# Variants of a minibinder against phospholipid N-methyltransferase

The target was phospholipid N-methyltransferase from Alphaproteobacteria.

Target sequence: MIVTHDMAETLGFFRAWLKAPLRVAAVTPSGRALANLITCEIDRGTGPVIELGPGTGAFTRALLARGVRQEDLVLIESGAEFAENLHRRFPDARTLCMDAARLRRVHLFEGRLAGAVVSGLPLLSMPPRKVIGILSGAFGKMRPDGGFYQFTYGPRCPVPARLLDRLGLKAERIGGTLANLPPASVYRLSLIDHSPAGLGSGRMAIGSQTTSPRRELVPEAD

Starting binder sequence: NSKGMTDKEKLEEIKKIHVKTYDKYVERVEEKRKAGELTPEVLNELFAQYVKDFLEEVRKVLE

Predicted complex (target, then binder):
């Protein structure tokens, strides 16, 4: 959600949508507000970042603007044409043309874990088995305090609560934007044992301790 | 009819509309996926219907 302190301003966005839905979307560059939101907790200190489903690279560019180095990016894209263009545009990032559900089986970082995963994947449209595979793999590649950042065009987390519980994850809405129609939201998924004070259980249900081999990264070239 | 509604009441109604139309969209996506009928084209059509339903309901609140 775009943070507003004025109810009249929020209603104004909805009224503008009713008058010219395509005009509102066209005036706001596609994905800029969402890209800023989904990357807002990420900076140079985050360390390696995995992006799932980058497509044309809108979130990729936002990650770089946050100070993430290309050498610390891994881009997982199943579309060959998108992957080829990403490699050309971001030659120092590691672009893999593959299904994100196979992430668990690939060694991505020599001796390091990612600090964040940013996901543009349409998790809502996927069967539960595939969602479990993607999340299990991603959390296996992250430090225990890392976040998995997922956008949705709705007011709910696109991962059902029962799958989150099964995987030992919690979801927190970090914000939304009215620059999308319908409004978009971003959720941060994280391990329950890193929640604020008090109520966690189901800790360490996901193997967050996985190390990556050296084959496809050049970590000493930092 | 939005006559006599405060801005707060309008926003709460719009939030309810968002949930309602989104939940319907999710049901339709799941139905098509379970039937083996969920293609990118079908997903786009379901999304377009979701947007249309959302805007039509919001119009009723704001008019």
């Amino acid at each position: 959600m775009i943070v507003t302190h004025d109810m009249a301003e929020t209603l104004g966005f909805f009224r503008a949508w009713l008058k010219a839905p395509l005009r509102v979307a066209a005036v706001t560059p596609s994905g800029r507000a969402l890209a800023n939101l989904i990357t807002c907790e990420i900076d140079r200190g985050t360390g390696p970042v995995i992006e799932l489903g980058p497509g044309t690279g809108a979130f990729t560019r936002a990650l770089l603007a946050r100070g993430v180095r290309q050498e610390d990016l891994v881009l997982i894209e199943s579309g060959a044409e998108f992957a080829e263009n990403l490699h050309r545009r971001f030659p120092d990032a590691r672009t893999l043309c593959m299904d994100a559900a196979r992430l668990r089986r690939v060694h991505l970082f020599e001796g390091r874990l990612a600090g964040a995963v940013v996901s543009g994947l349409p998790l809502l449209s996927m069967p539960p088995r595939k969602v479990i595979g993607i999340l299990s793999g991603a959390f296996g590649k992250m430090r225990p305090d890392g976040g998995f950042y997922q956008f949705t065009y709705g007011p709910r987390c696109p991962v059902p609560a029962r799958l989150l519980d099964r995987l030992g994850l919690k979801a927190e809405r970090i914000g939304g934007t009215l620059a999308n129609l319908p409004p978009a939201s971003v959720y941060r998924l994280s391990l329950i044992d890193h929640s604020p004070a008090g109520l966690g259980s189901g800790r360490m249900a996901i193997g967050s301790q996985t190390t990556s081999p050296r084959r496809e990264l050049v970590p000493e070239a930092d | 009819n939005s006559k006599g509604m405060t801005d707060k009441e309008k926003l709460e109604e719009i939030k309810k509309i968002h949930v309602k139309t989104y939940d319907k969209y999710v049901e339709r996506v799941e139905e098509k996926r379970k039937a083996g009928e969920l293609t990118p084209e079908v997903l786009n059509e379901l999304f377009a219907q979701y947007v249309k339903d959302f805007l039509e309901e919001v119009r009723k609140v704001l008019e």

All structures and binding changes described here were computational predictions, not measurements.

## K10→D/H18→W

K10→D/H18→W gave a predicted gain in affinity over the starting design. W18 kept the histidine's contacts with target loop residues G154, P155 and P183, and its larger ring also reached target L178 and A184. D10 still touched target L11 but removed a positive charge beside target R15. Either broader packing or reduced repulsion could have contributed, and both mutations passed into the current lead.

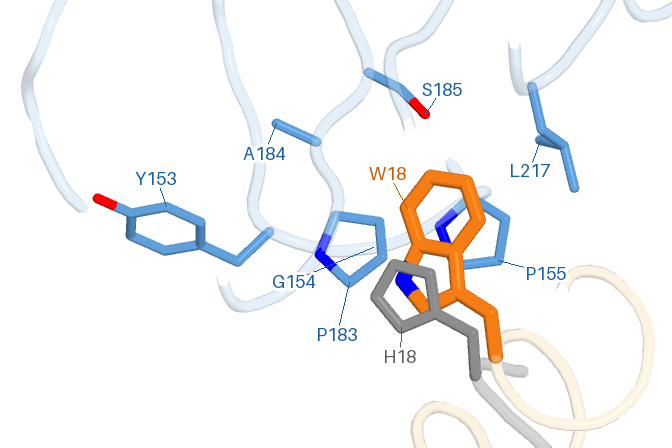
H18→W near target G154, P155, P183 and A184, with the old side chain gray, the new one orange and target residues blue. Only one of the repeated predictions is pictured each time, with dashes for its possible hydrogen bonds; a bond that most other predictions lack is treated as absent in the text.

## K8→M/Y50→V

Predicted affinity was far lower than for the current lead. M8 touched target M7 as lysine had. The short V50, however, lost both the tyrosine's hydrogen bond to the target Y153 backbone and its packing against target P182, making it the likelier cause.

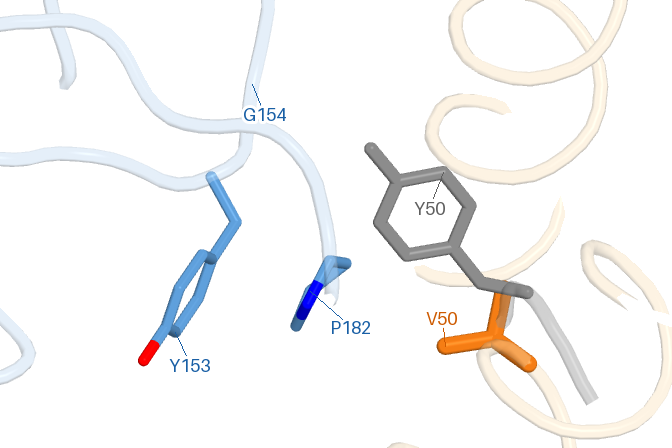
Y50→V beside target Y153, G154 and P182.

## W18→L/D23→E

This variant was predicted to bind much worse. E23 preserved the salt bridge to target R156, whereas L18 retained only target P155 among the tryptophan's partners. Leucine was probably too small to span these loops.

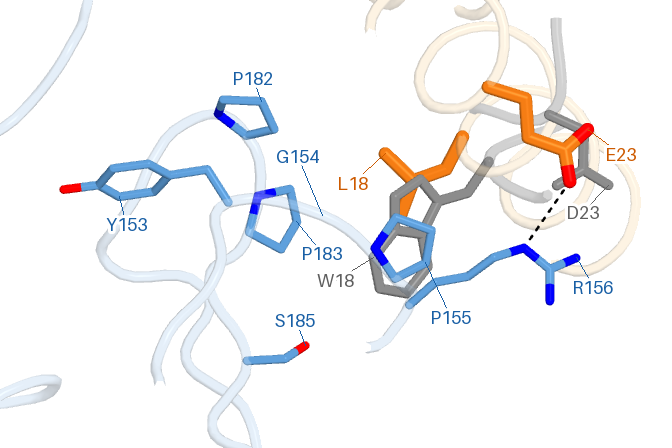
W18→L and D23→E with target G154, P155, R156 and P183.

## D7→E/Y50→D

The prediction for D7→E/Y50→D was a loss in affinity. E7 stayed against target L11 and exchanged target M7 for A8. D50, like valine, made no stable contact. Binder W18 picked up a hydrogen bond to the target Y153 backbone, which apparently did not make up for the tyrosine.

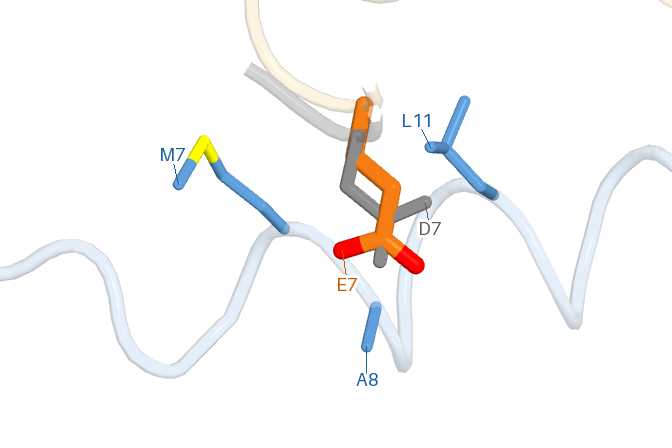
D7→E beside target M7, A8 and L11.

## D7→N/F47→Y

Relative to the current lead, computed affinity was lower. N7 kept target L11 but lost target M7, while Y47 lay against target Y153 and P182 as phenylalanine had. The lost contact, the lost charge or the cost of burying a hydroxyl might have been responsible.

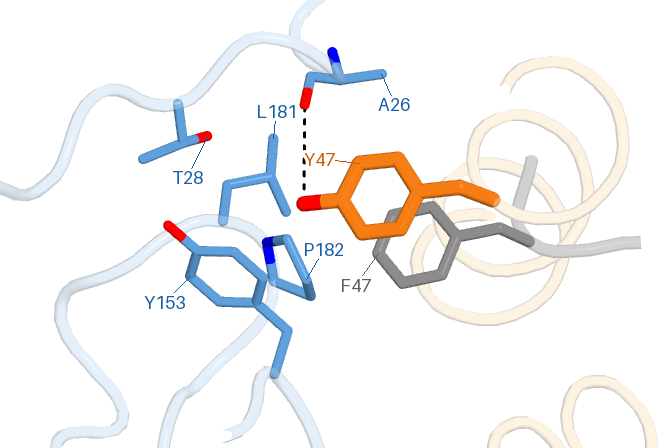
F47→Y near target Y153, L181 and P182.

## R33→L/Y50→W

In the model, this variant bound the target worse. L33 traded a hydrogen bond to the target L124 backbone for packing against target M126 and P127. W50 touched target Y153 and P182 but lacked the tyrosine's backbone hydrogen bond. Nonpolar contact seemed a poor substitute for one or both bonds.

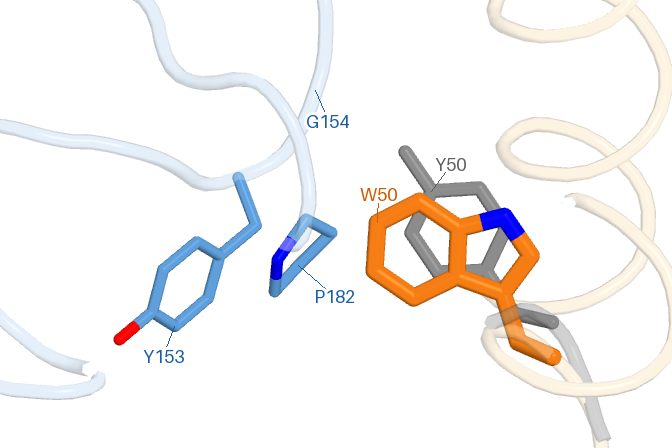
Y50→W with target Y153, G154 and P182.

## D10→H/L55→W

These mutations made no real difference to predicted affinity and were not retained. H10 formed a hydrogen bond to target R15, and W55 added target F14 and W17 to the leucine's partners, L18 and L181. Meanwhile, binder K8 lost target M7 and binder L11 lost target L11, possibly offsetting the gains.

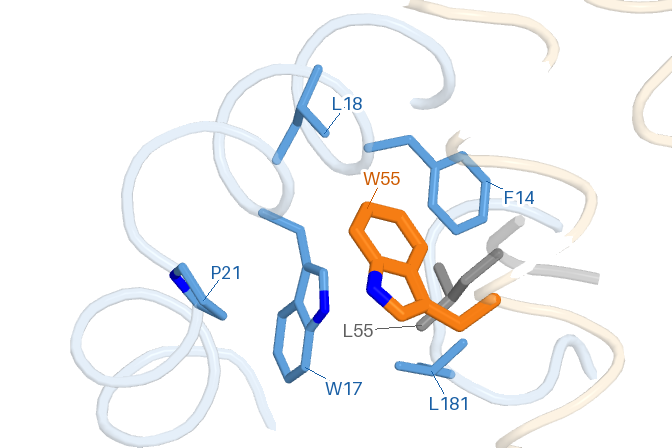
L55→W among target F14, W17, L18 and L181.

## W18→F/R59→Y

Modelled affinity fell far below that of the current lead. Y59 kept the arginine's contact with target L18. F18 reached target G154, P155 and P183 but not L178 or A184, much like the original histidine. This suggested that position 18 needed the full indole, beyond aromatic character alone.

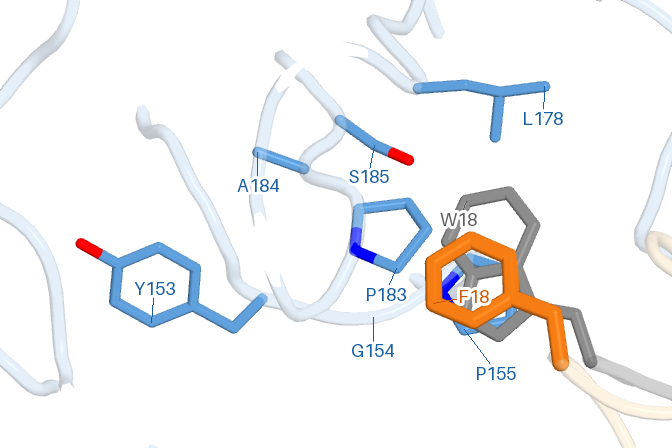
W18→F near target P155, L178, P183 and A184.

## L11→A/L55→F

This variant was expected to bind less well. Binder A11 held target M7 but no longer reached target T10 or L11. F55 kept target L181 and gained F14 and W17 at the expense of L18. Thinner packing along the target helix at binder position 11 was a plausible cause, though it was not isolated.

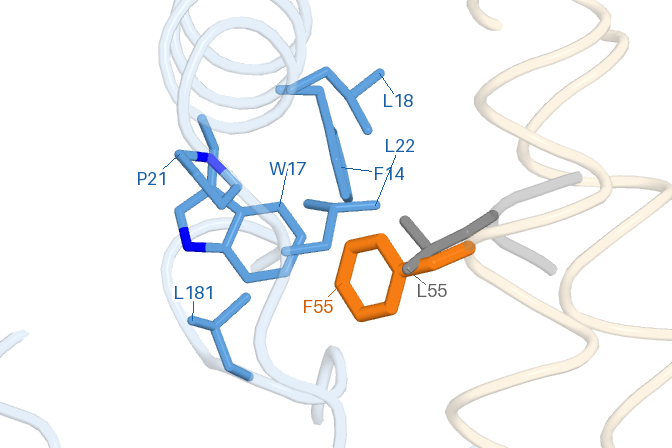
L55→F among target F14, W17, L18 and L181.

## D10→K/L11→I

The model indicated a gain in affinity, and this variant became the current lead. I11 kept target M7, T10 and L11 and added L178, bridging a target helix and loop. K10 restored the starting residue and its like charge near target R15. The branched isoleucine was the more evident explanation, and any repulsion appeared tolerable.

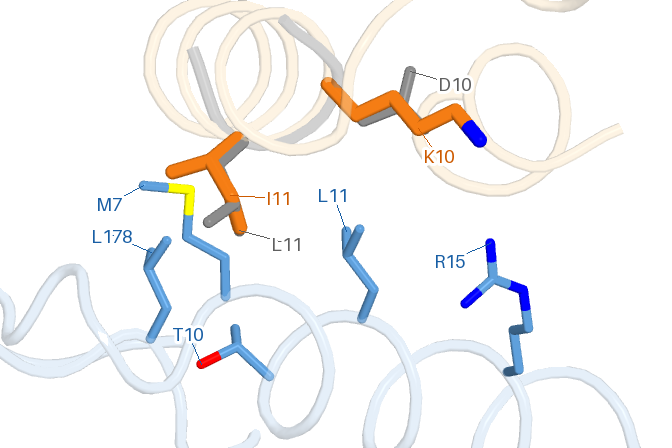
D10→K and L11→I with target M7, T10, L11, R15 and L178.

## K15→E/F47→E

Predicted affinity was lower than for the new lead. At position 15, contact moved from target L178 to I2. E47 lost the phenylalanine's packing against target Y153 and P182, a largely nonpolar surface probably ill suited to a carboxylate.

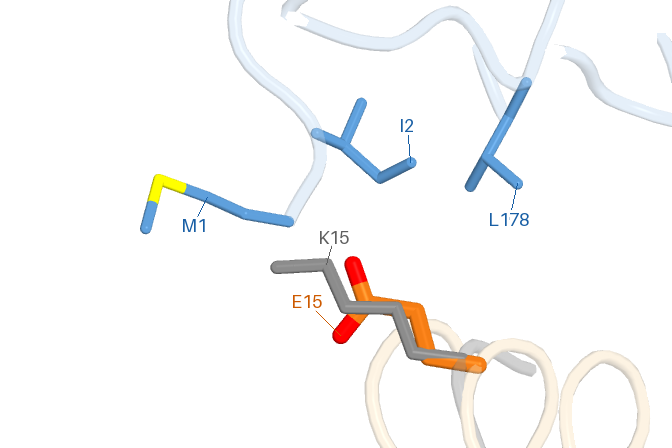
K15→E near target M1, I2 and L178.

## F54→W/R59→M

This variant was computed to bind worse. W54 kept target L181 and P183 but lost F14, while M59 left target L18 for L11, F14 and R15. The binder shifted, and its D7, K8 and K10 lost contacts with the target helix. The bulkier ring may have forced this movement, although methionine could also have contributed.

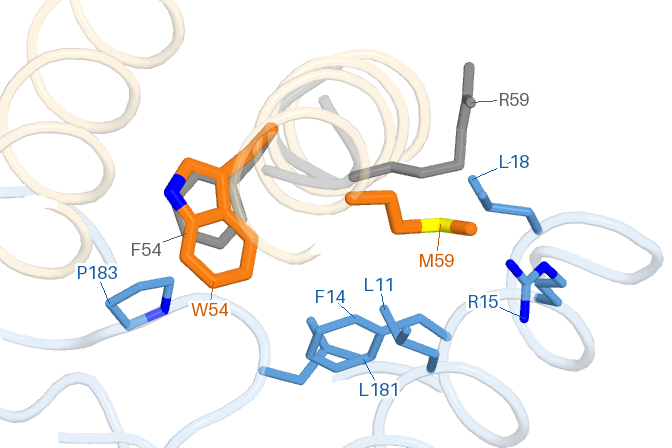
F54→W and R59→M near target F14, R15, L18 and P183, with the old binder overlaid on the new pose.

## I14→Y/R59→F

A loss in affinity was predicted for I14→Y/R59→F. Binder Y14 met target L178 instead of F14, and F59 only grazed the arginine's former partner, target L18. Binder D7, K8 and K10 again lost contacts, suggesting that one or both rings disturbed the fit along the target helix.

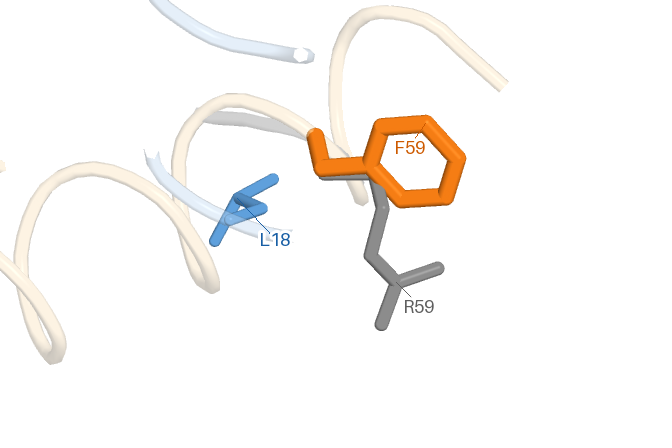
R59→F beside target L18, with the old binder overlaid on the new pose.

## V29→I/L43→A

Computed affinity was higher, and both mutations joined the current lead. I29 lightly brushed target L124 and S125, where valine had made no lasting contact, while A43 gave up most of the leucine's contact with target S125. Binder R33 gained a hydrogen bond to the target M126 backbone, and binder L38 met target S125. The pair may have let this end of the binder settle closer, since their own contacts explained little.

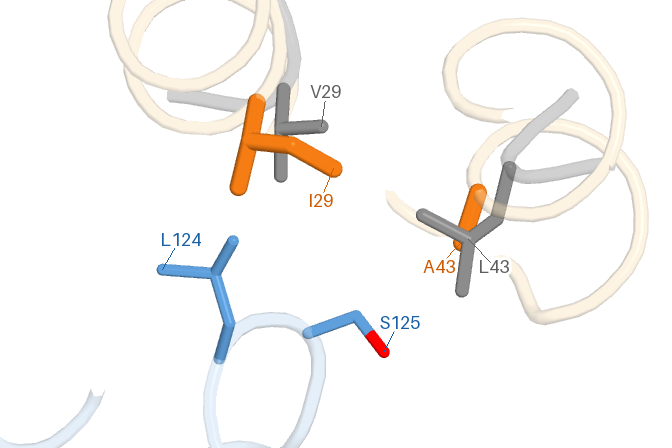
V29→I and L43→A beside target L124 and S125.

## D7→L/Y22→Q

This variant was predicted to bind more weakly. L7 lost target M7, as asparagine had. Q22 kept target G154 and P155 but lost L124, Y153 and R156, probably because glutamine lacked the broad ring that had spanned these segments.

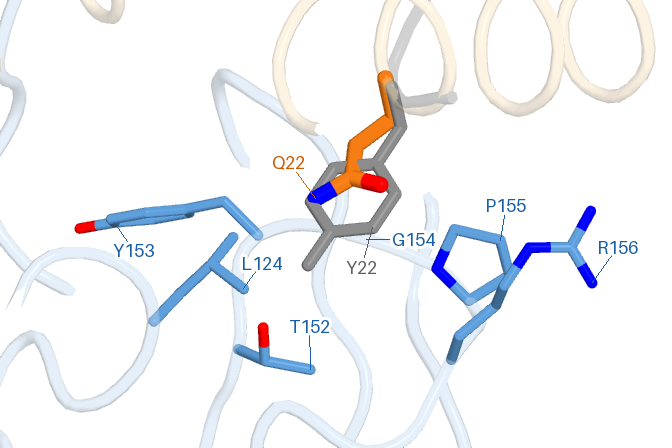
Y22→Q among target L124, Y153, G154, P155 and R156.

## Y25→F/E27→D

No real change in affinity was predicted, and the current lead was kept. F25 rested against target L124 as tyrosine had, suggesting that the hydroxyl was dispensable. Neither acidic residue at position 27 engaged the target consistently.

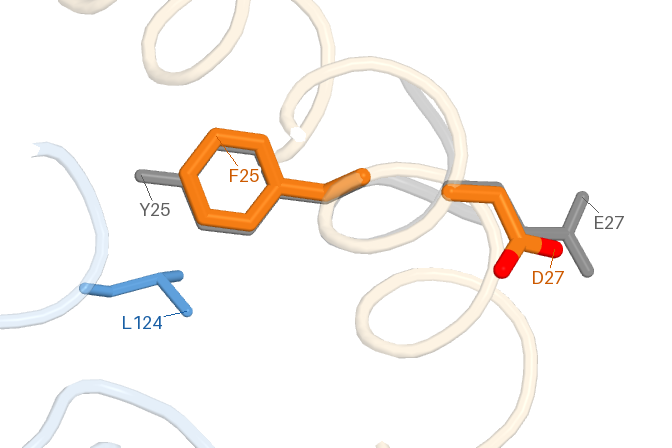
Y25→F and E27→D with target L124.

## Final design and target preferences

The best design carried L11→I/H18→W/V29→I/L43→A and was predicted to bind far better than the start, with a confidently modelled interface.

Final binder sequence: NSKGMTDKEKIEEIKKIWVKTYDKYVERIEEKRKAGELTPEVANELFAQYVKDFLEEVRKVLE

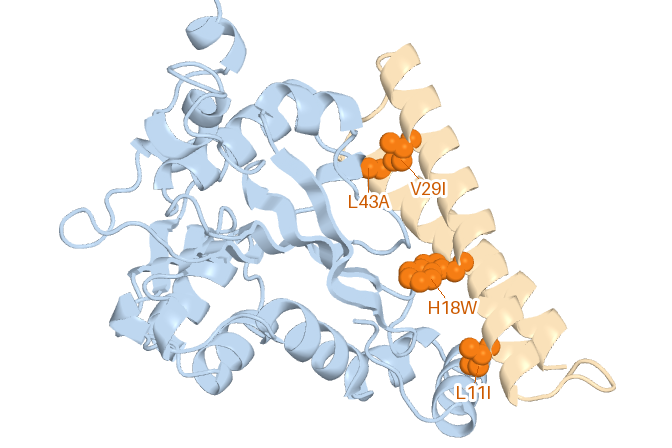
The final complex, with the target pale blue, the binder pale orange and side chains differing from the start as orange spheres.

The predictions favored aromatic side chains against the target loops around Y153–P155 and L178–P183: tryptophan at binder position 18, tyrosine at 22, phenylalanine at 47 and 54, and a tyrosine at 50 able to hydrogen bond to the target backbone. Along the target M7–L18 helix, they favored isoleucine at binder positions 11 and 14, with D7 and R59 retained. Near target L124–M126, the preferred binder combined I29 and A43 with a hydrogen-bonding R33, and an acidic residue at binder position 23 paired with target R156.

Because mutations came in pairs, these individual preferences remained inferences. The predictions argued against shrinking binder positions 11, 18, 22 or 50, placing acids at 47 or 50, and adding bulk at 14 or 54. A larger ring appeared most useful where it kept the existing interactions and reached new partners without unseating the rest of the binder.